The target was an EthD family reductase from a Planctomycetota bacterium, or possibly one domain of it.

Target sequence: MFRLTAVYPAADGAKFDWDYYTTKHFDLVREACGPHGLVAAGAVQCVPGPDGSSPPYVAVANIDFESAEKFAAAFPVAAPILMGDIPNFTTIQPIITVGPVHS

Starting nanobody, numbered sequentially along the chain: EVQLQASGGGLVQAGGSLRLSCAASGSGYNFNSMAWYRQSPGKERELVAKSEFGVLKYADSVKGRFTISNDAAKNTVDLQMNSLKPEDTAVYYCNAFAWNFRGTKFDEKDVWGQGTQVTVSS

Backbone model:
């Protein structure tokens, strides 16, 4: 399994439209990645940690693909669409990481 | 601006080895998708080897003889060519699919390096 993680760092005054994100943005994720071995797509809405501290991130999204090959096929098509949609729900520029999943 | 600089070509006897190196530059660009192509006189440019997000692919004619390695930390892609044959004589081109995500825009470029001549004598 191959995973893309998008991390949205917390920033003063930053907007994050959870209604748009969890509906319209994830619809685009499923539409663009679905043909390319999409396994799962979801996000964590970050809350204060067990020690009460403010979270360093607003949101953390994971998009899982069957394989690195499926991800590599998806990326050129999906990335322009999904990254171009980000201004519709947030002013935050995400940090993107990718890699194989070890368990 | 994105640029590729290729090096390491030359003349070698059949059965010999060469290592090609390609260095990519471009502030803010990611280079996880890099490849080597080659072109012989009178033929179309063909893929030799590709590395995309750690997925390696080789032309059938070079499998077992050539090894591609991508060092994303250094933005380099190398092609180790062993057991060279006269049929491997060509101009070799480095290629990258570079991307950058900034603010509200995804920017992508398909970039080619200068060719480097590889000549394999019998």
């Amino acid at each position: 399994m191959f995973r893309l993680t998008a991390v949205y760092p917390a920033a003063d005054g930053a907007k994050f439209d959870w209604d748009y994100y969890t509906t319209k943005h994830f619809d685009l994720v499923r539409e663009a990645c679905g043909p390319h071995g999409l396994v799962a797509a979801g996000a964590v809405q970050c809350v204060p940690g067990p020690d009460g501290s403010s979270p360093p991130y607003v949101a953390v999204a994971n998009i899982d693909f069957e394989s690195a090959e499926k991800f590599a096929a998806a990326f050129p098509v999906a990335a322009p669409i999904l990254m171009g949609d980000i201004p519709n729900f947030t002013t935050i520029q995400p940090i993107i990481t990718v890699g194989p999943v070890h368990s | 601006e994105v640029q590729l600089q290729a090096s390491g070509g030359g003349l070698v006897q059949a059965g010999g080895s060469l290592r090609l190196s390609c260095a990519a530059s471009g502030s803010g660009y990611n280079f996880n998708s890099m490849a080597w192509y080659r072109q012989s006189p009178g033929k179309e440019r063909e893929l030799v080897a590709k590395s995309e997000f750690g997925v390696l692919k080789y032309a059938d004619s070079v499998k077992g003889r050539f090894t591609i390695s991508n060092d994303a930390a250094k933005n380099t892609v190398d092609l180790q060519m062993n057991s060279l044959k006269p049929e491997d004589t060509a101009v070799y081109y480095c290629n990258a699919f570079a991307w950058n995500f900034r603010g509200t825009k995804f920017d992508e470029k398909d970039v080619w390096g200068q060719g480097t001549q590889v000549t394999v004598s019998s």

All structures and outcomes were computed, and none was measured by experiment.

In round one, predicted engagement of the target by the F106→S/E108→D variant waned. In the starting binder, F106 of CDR3 lay against the target's helical residues A79, P80 and M83, while E108 only grazed P76 and P80. The variant could not be placed reliably. Serine offers little to such a nonpolar patch, although either swap could have contributed. The starting sequence remained the working design.

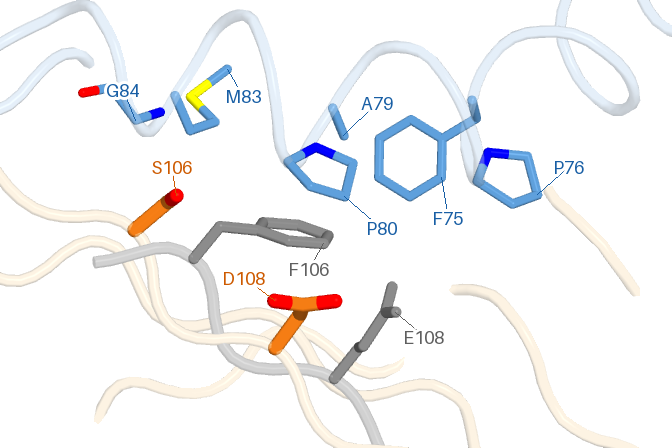
F106→S/E108→D near target P76, A79, P80 and M83, with old side chains gray, new ones orange and target residues blue. Dashes in these pictures mark polar contacts in a single prediction; the text counts only contacts that most of the models share.

With F53→L/G103→R in place, predicted binding fell in round two. The binder's F53, in CDR2, had rested on target F71, A72 and F75, and the backbone of G103, in CDR3, had hydrogen-bonded to target Q93. No dependable complex emerged, and the pair was dropped. Losing an aromatic ring or crowding that backbone bond could each explain the decline.

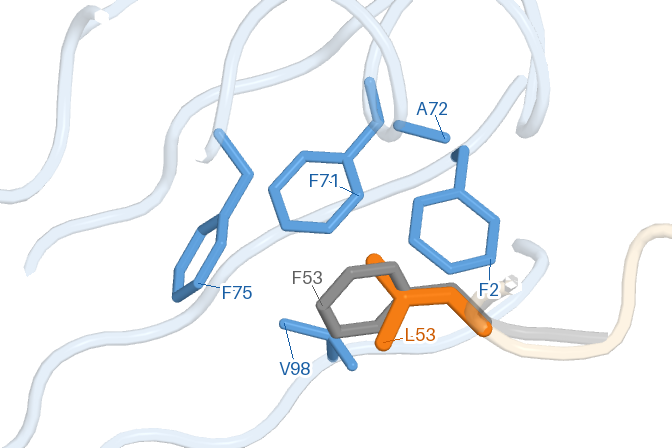
F53→L, overlaid on the earlier pose, beside target F71, A72 and F75.

When F53→R/F106→L was modeled in round three, the complex was destabilized. Both binder rings had covered nonpolar helical surface, and the variant's position on the target was uncertain. Arginine's charge seemed a poor match for the target's phenylalanines, but its effect could not be separated from leucine's. Neither swap was kept.

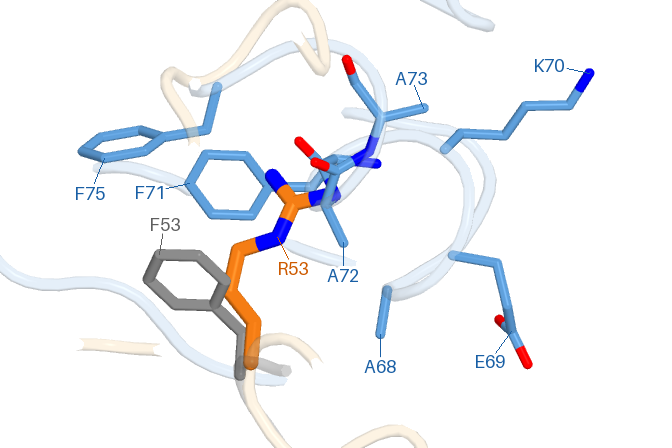
F53→R, overlaid on the earlier pose, near target F71, A72 and F75.

Introducing N100→G in round four was predicted to raise binding greatly. Neither residue at this CDR3 position made lasting contact with the target, but the neighbors shifted. Binder W99 gained contact with target I96 and binder T104 with target I92, while binder F101 lost its backbone hydrogen bond to Q93. Glycine permits backbone angles that other residues disfavor, so it may have let the loop settle more closely. This variant became the working design.

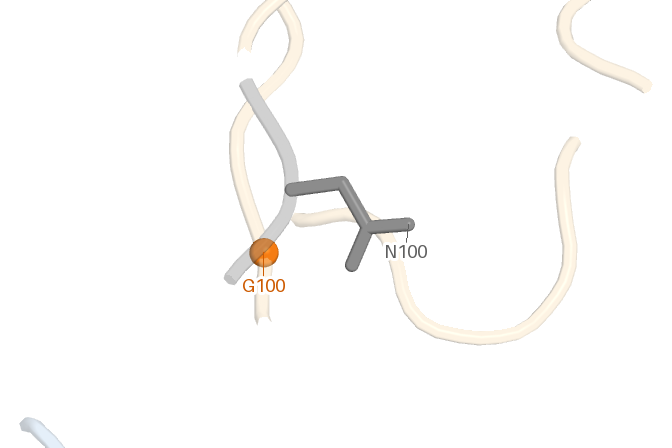
N100→G, with no target residue close enough to be drawn.

In round five, S33→V/E52→V was classed as affinity-enhancing in the prediction. In CDR1, S33 had made no steady contact, whereas valine reached target F75. In CDR2, E52 had skimmed target A72, whereas valine sat against it. Binder V55 exchanged target E69 for F2 and A72, binder F97 gained P80, and binder T104 left I86 and P87. Compact nonpolar side chains probably suited this helix face better than polar ones, and both swaps were carried forward.

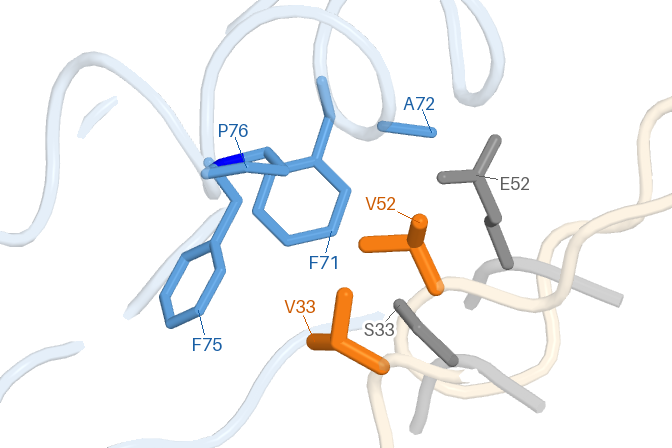
S33→V/E52→V beside target F71, A72, F75 and P76.

Round six indicated that F53→I/F101→W/F106→V, if made, would probably compromise binding severely. In the working design, F53 met target F71, F75 and V98, F101 spanned M83, I86, Q93 and P94, and F106 covered A79, P80 and M83. With all three reshaped, no credible pose was found, and no single swap could be blamed. The set was discarded.

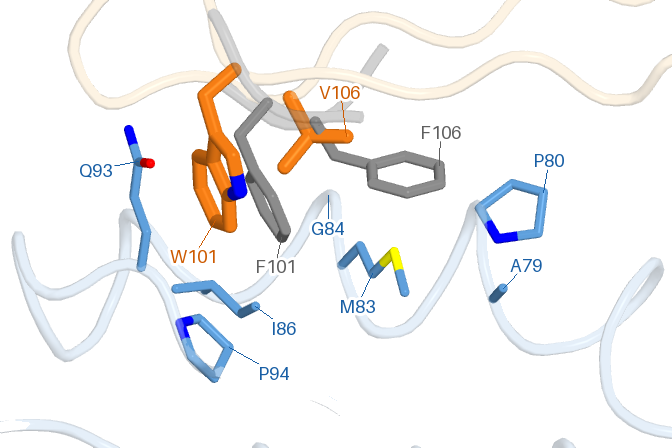
F101→W and F106→V near target A79, P80, M83, I86, Q93 and P94.

Predicted engagement by the F101→I/F106→S variant waned sharply in round seven. Both binder phenylalanines had touched target M83 and its surroundings, but their replacements merely brushed Q93. Binder G103 lost its hydrogen bond and binder F97 left target P76. New contacts from binder V52 to target F71 and F75 apparently could not offset the loosening of CDR3, and the working design stood.

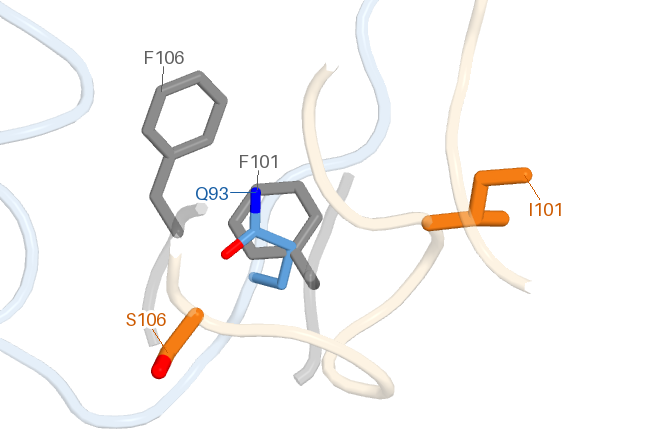
F101→I/F106→S near target Q93, with the old binder overlaid on the new pose.

With F97→L/F106→Y in place in round eight, predicted binding stayed about level. In CDR3, F97 had touched target F75, P76 and P80, and leucine retained only P76. Tyrosine preserved all the contacts of F106, suggesting room there for a hydroxyl. The pair was tolerated but not adopted.

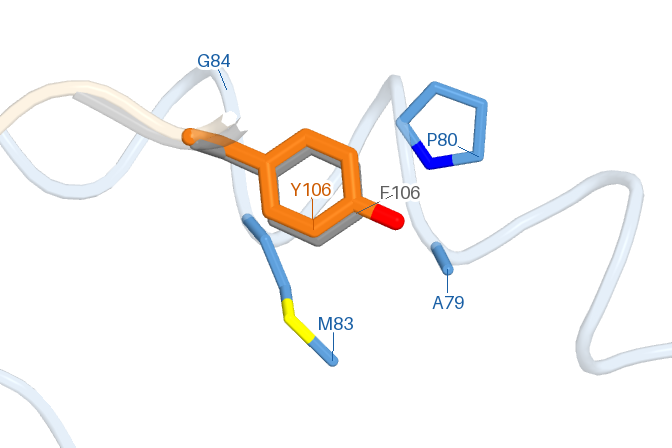
F106→Y against target A79, P80 and M83.

When V52→L/F97→V/G103→S was modeled in round nine, the complex was strongly destabilized. Binder L52 added target P76 to A72, but V97 and S103 made no steady contact, forfeiting the helix packing of F97 and the bond to Q93. Binder V55 also slipped from target F2 to E69, and binder E108 left P80. Valine was perhaps too short at 97, and serine may have distorted the loop. All three were set aside.

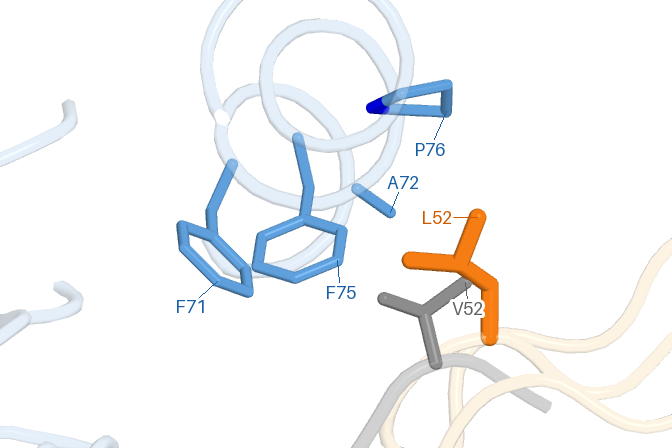
V52→L beside target F71, A72, F75 and P76.

Introducing F101→M/G103→L/E108→W in round ten was predicted to lower binding greatly. Of the target residues that F101 had covered, methionine held only Q93, which L103 scarcely touched in place of the former hydrogen bond. Binder W108 met target P80 just as glutamate had, and binder W99 lost target I96. The damage seemed concentrated around 101 and 103, and the variant was rejected.

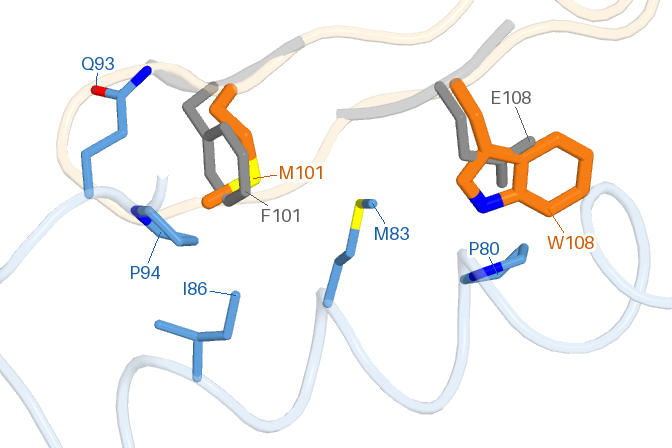
F101→M and E108→W near target P80, M83, I86, Q93 and P94.

In round eleven, F53→Y/F97→W/E108→R was predicted to be strongly affinity-reducing. These binder positions had lined the target helix from F71 to P80, and all three swaps added bulk. Crowding was a plausible cause, but without a trustworthy pose it could not be located. The working design was unchanged.

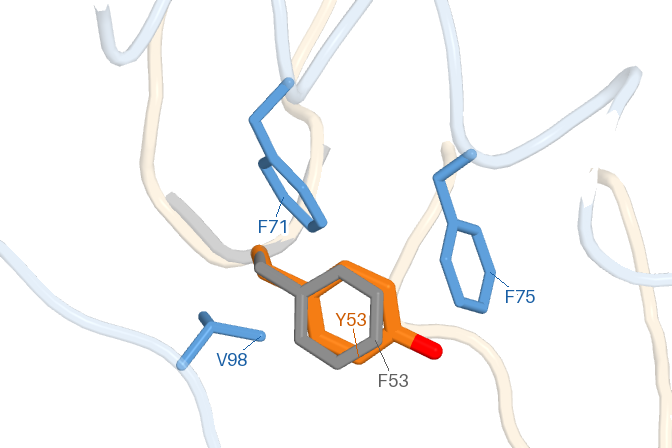
F53→Y, overlaid on the earlier pose, beside target F71, F75 and V98.

Round twelve suggested that V55→I/E108→R would probably leave binding essentially untouched. In CDR2, isoleucine kept valine's contacts with target F2, A68 and A72 and added F71. Binder R108 lay against target P80 as glutamate had, implying that the sign of the charge mattered little there. The swaps were not retained.

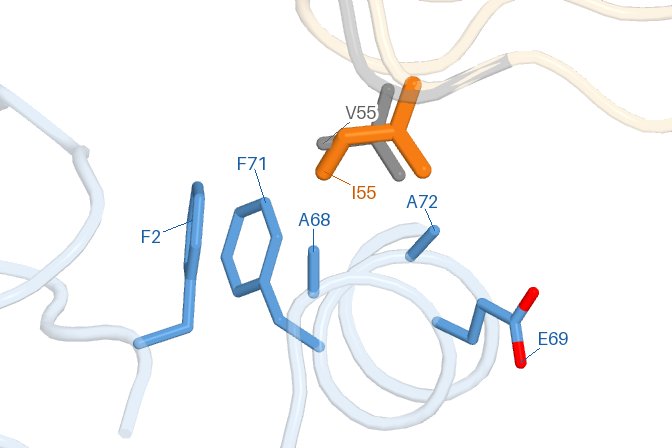
V55→I among target F2, A68, F71 and A72.

Predicted engagement by the V33→L variant waned in round thirteen. Binder L33 kept valine's contact with target F75 and also reached P76, so the contacts alone did not explain the loss. The longer side chain may have fitted less comfortably, and valine stayed.

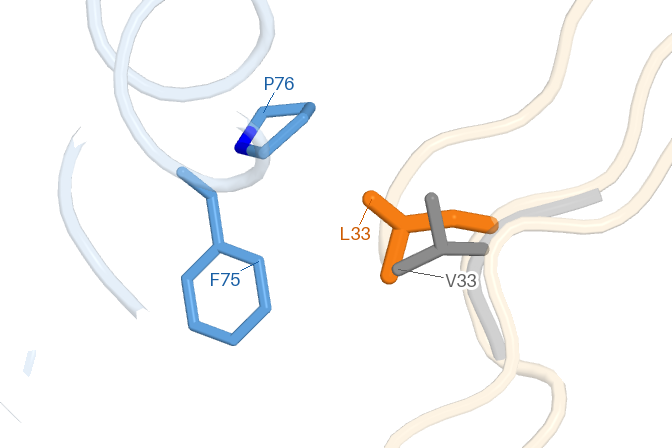
V33→L beside target F75 and P76.

With F53→Y in place in round fourteen, predicted binding fell. Tyrosine still met target F71, F75 and V98, and binder V52 gained F75, but binder F97 lost P76 and binder F106 lost A79. The added hydroxyl may have been awkward in this nonpolar site, nudging the binder along the helix. Phenylalanine was retained.

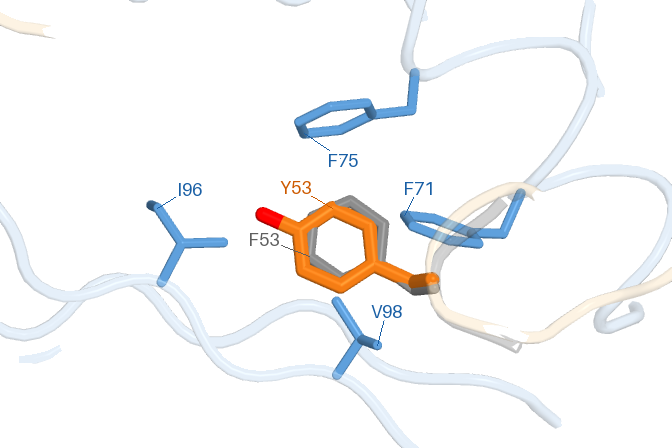
F53→Y among target F71, F75, I96 and V98.

When F101→Y was modeled in round fifteen, the complex was destabilized. Tyrosine kept target Q93 but gave up M83, I86 and P94, and binder W99 lost target I96. Aromaticity alone was evidently insufficient, perhaps because burying a hydroxyl there was costly. The swap was dropped.

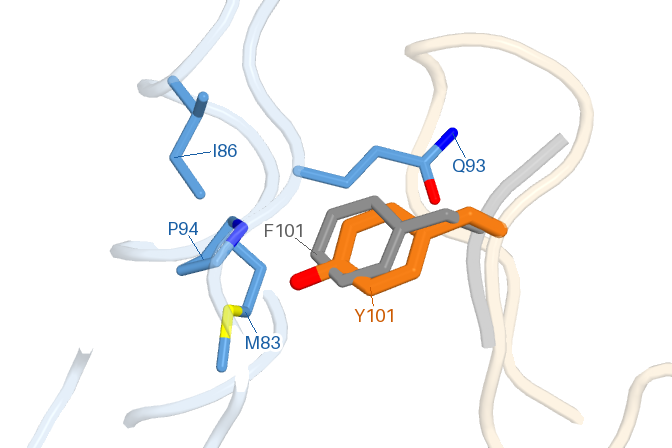
F101→Y near target M83, I86, Q93 and P94.

Introducing F101→W/F106→P/E108→A in round sixteen was predicted to raise binding. Tryptophan held target M83, Q93 and P94, though not I86. Proline kept M83 and traded A79 and P80 for P87, while alanine still touched P80. Binder F97 picked up target A79, and binder T104 left T91. Proline may have shaped the loop to accommodate the larger ring, which had fared badly with different partners in round six, but no swap was isolated. All three were carried forward.

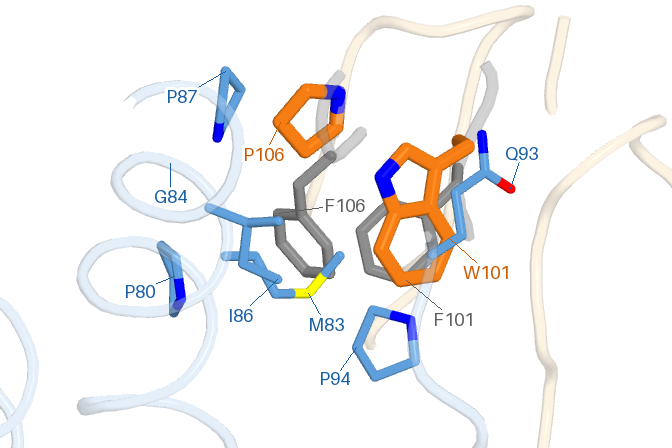
F101→W and F106→P near target P80, M83, P87, Q93 and P94.

The best design overall carried S33→V/E52→V/N100→G/F101→W/F106→P/E108→A. Its interface was modeled with confidence, and it was predicted to bind far better than the starting nanobody.

Final sequence: EVQLQASGGGLVQAGGSLRLSCAASGSGYNFNVMAWYRQSPGKERELVAKSVFGVLKYADSVKGRFTISNDAAKNTVDLQMNSLKPEDTAVYYCNAFAWGWRGTKPDAKDVWGQGTQVTVSS

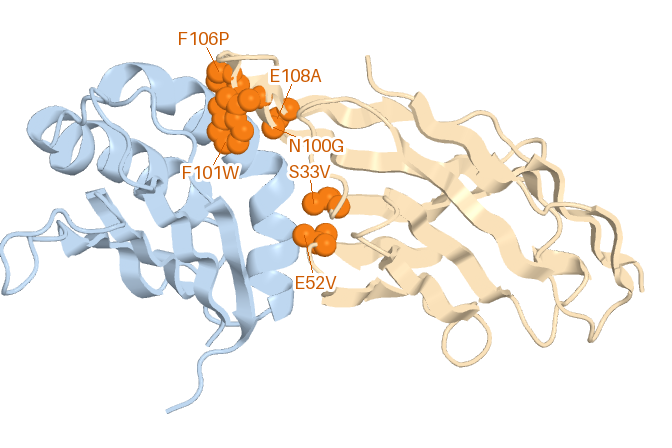
The whole final complex, with the target pale blue, the binder pale orange and side chains that differ from the start as orange spheres.

The predictions favored a closely fitted, largely nonpolar binder surface. Against the target's helix around A72 and F75 and the nearby strands, they favored valines at binder positions 33 and 52, phenylalanine at 53, and valine or isoleucine at 55. In CDR3, F97 covered the target from F75 to P80, with leucine tolerated in one pairing, and the unvaried W99 bridged F75, M83 and I96. Position 101 did best with phenylalanine, or with tryptophan alongside P106 and A108, spanning target M83, Q93 and P94. Glycine was favored at 100, probably for loop shape, and at 103, whose backbone bonded to Q93. Position 106 accepted an aromatic ring or proline in suitable company, and 108 appeared to need no particular charge.

The predictions argued most directly against tyrosine at binder positions 53 and 101 and leucine at 33. Combinations that replaced F53 or G103, put serine at 106, or placed an aliphatic chain at 101 also fared poorly. Added contacts alone did not ensure a predicted gain, and the largest improvement came from a residue with no steady target contact of its own.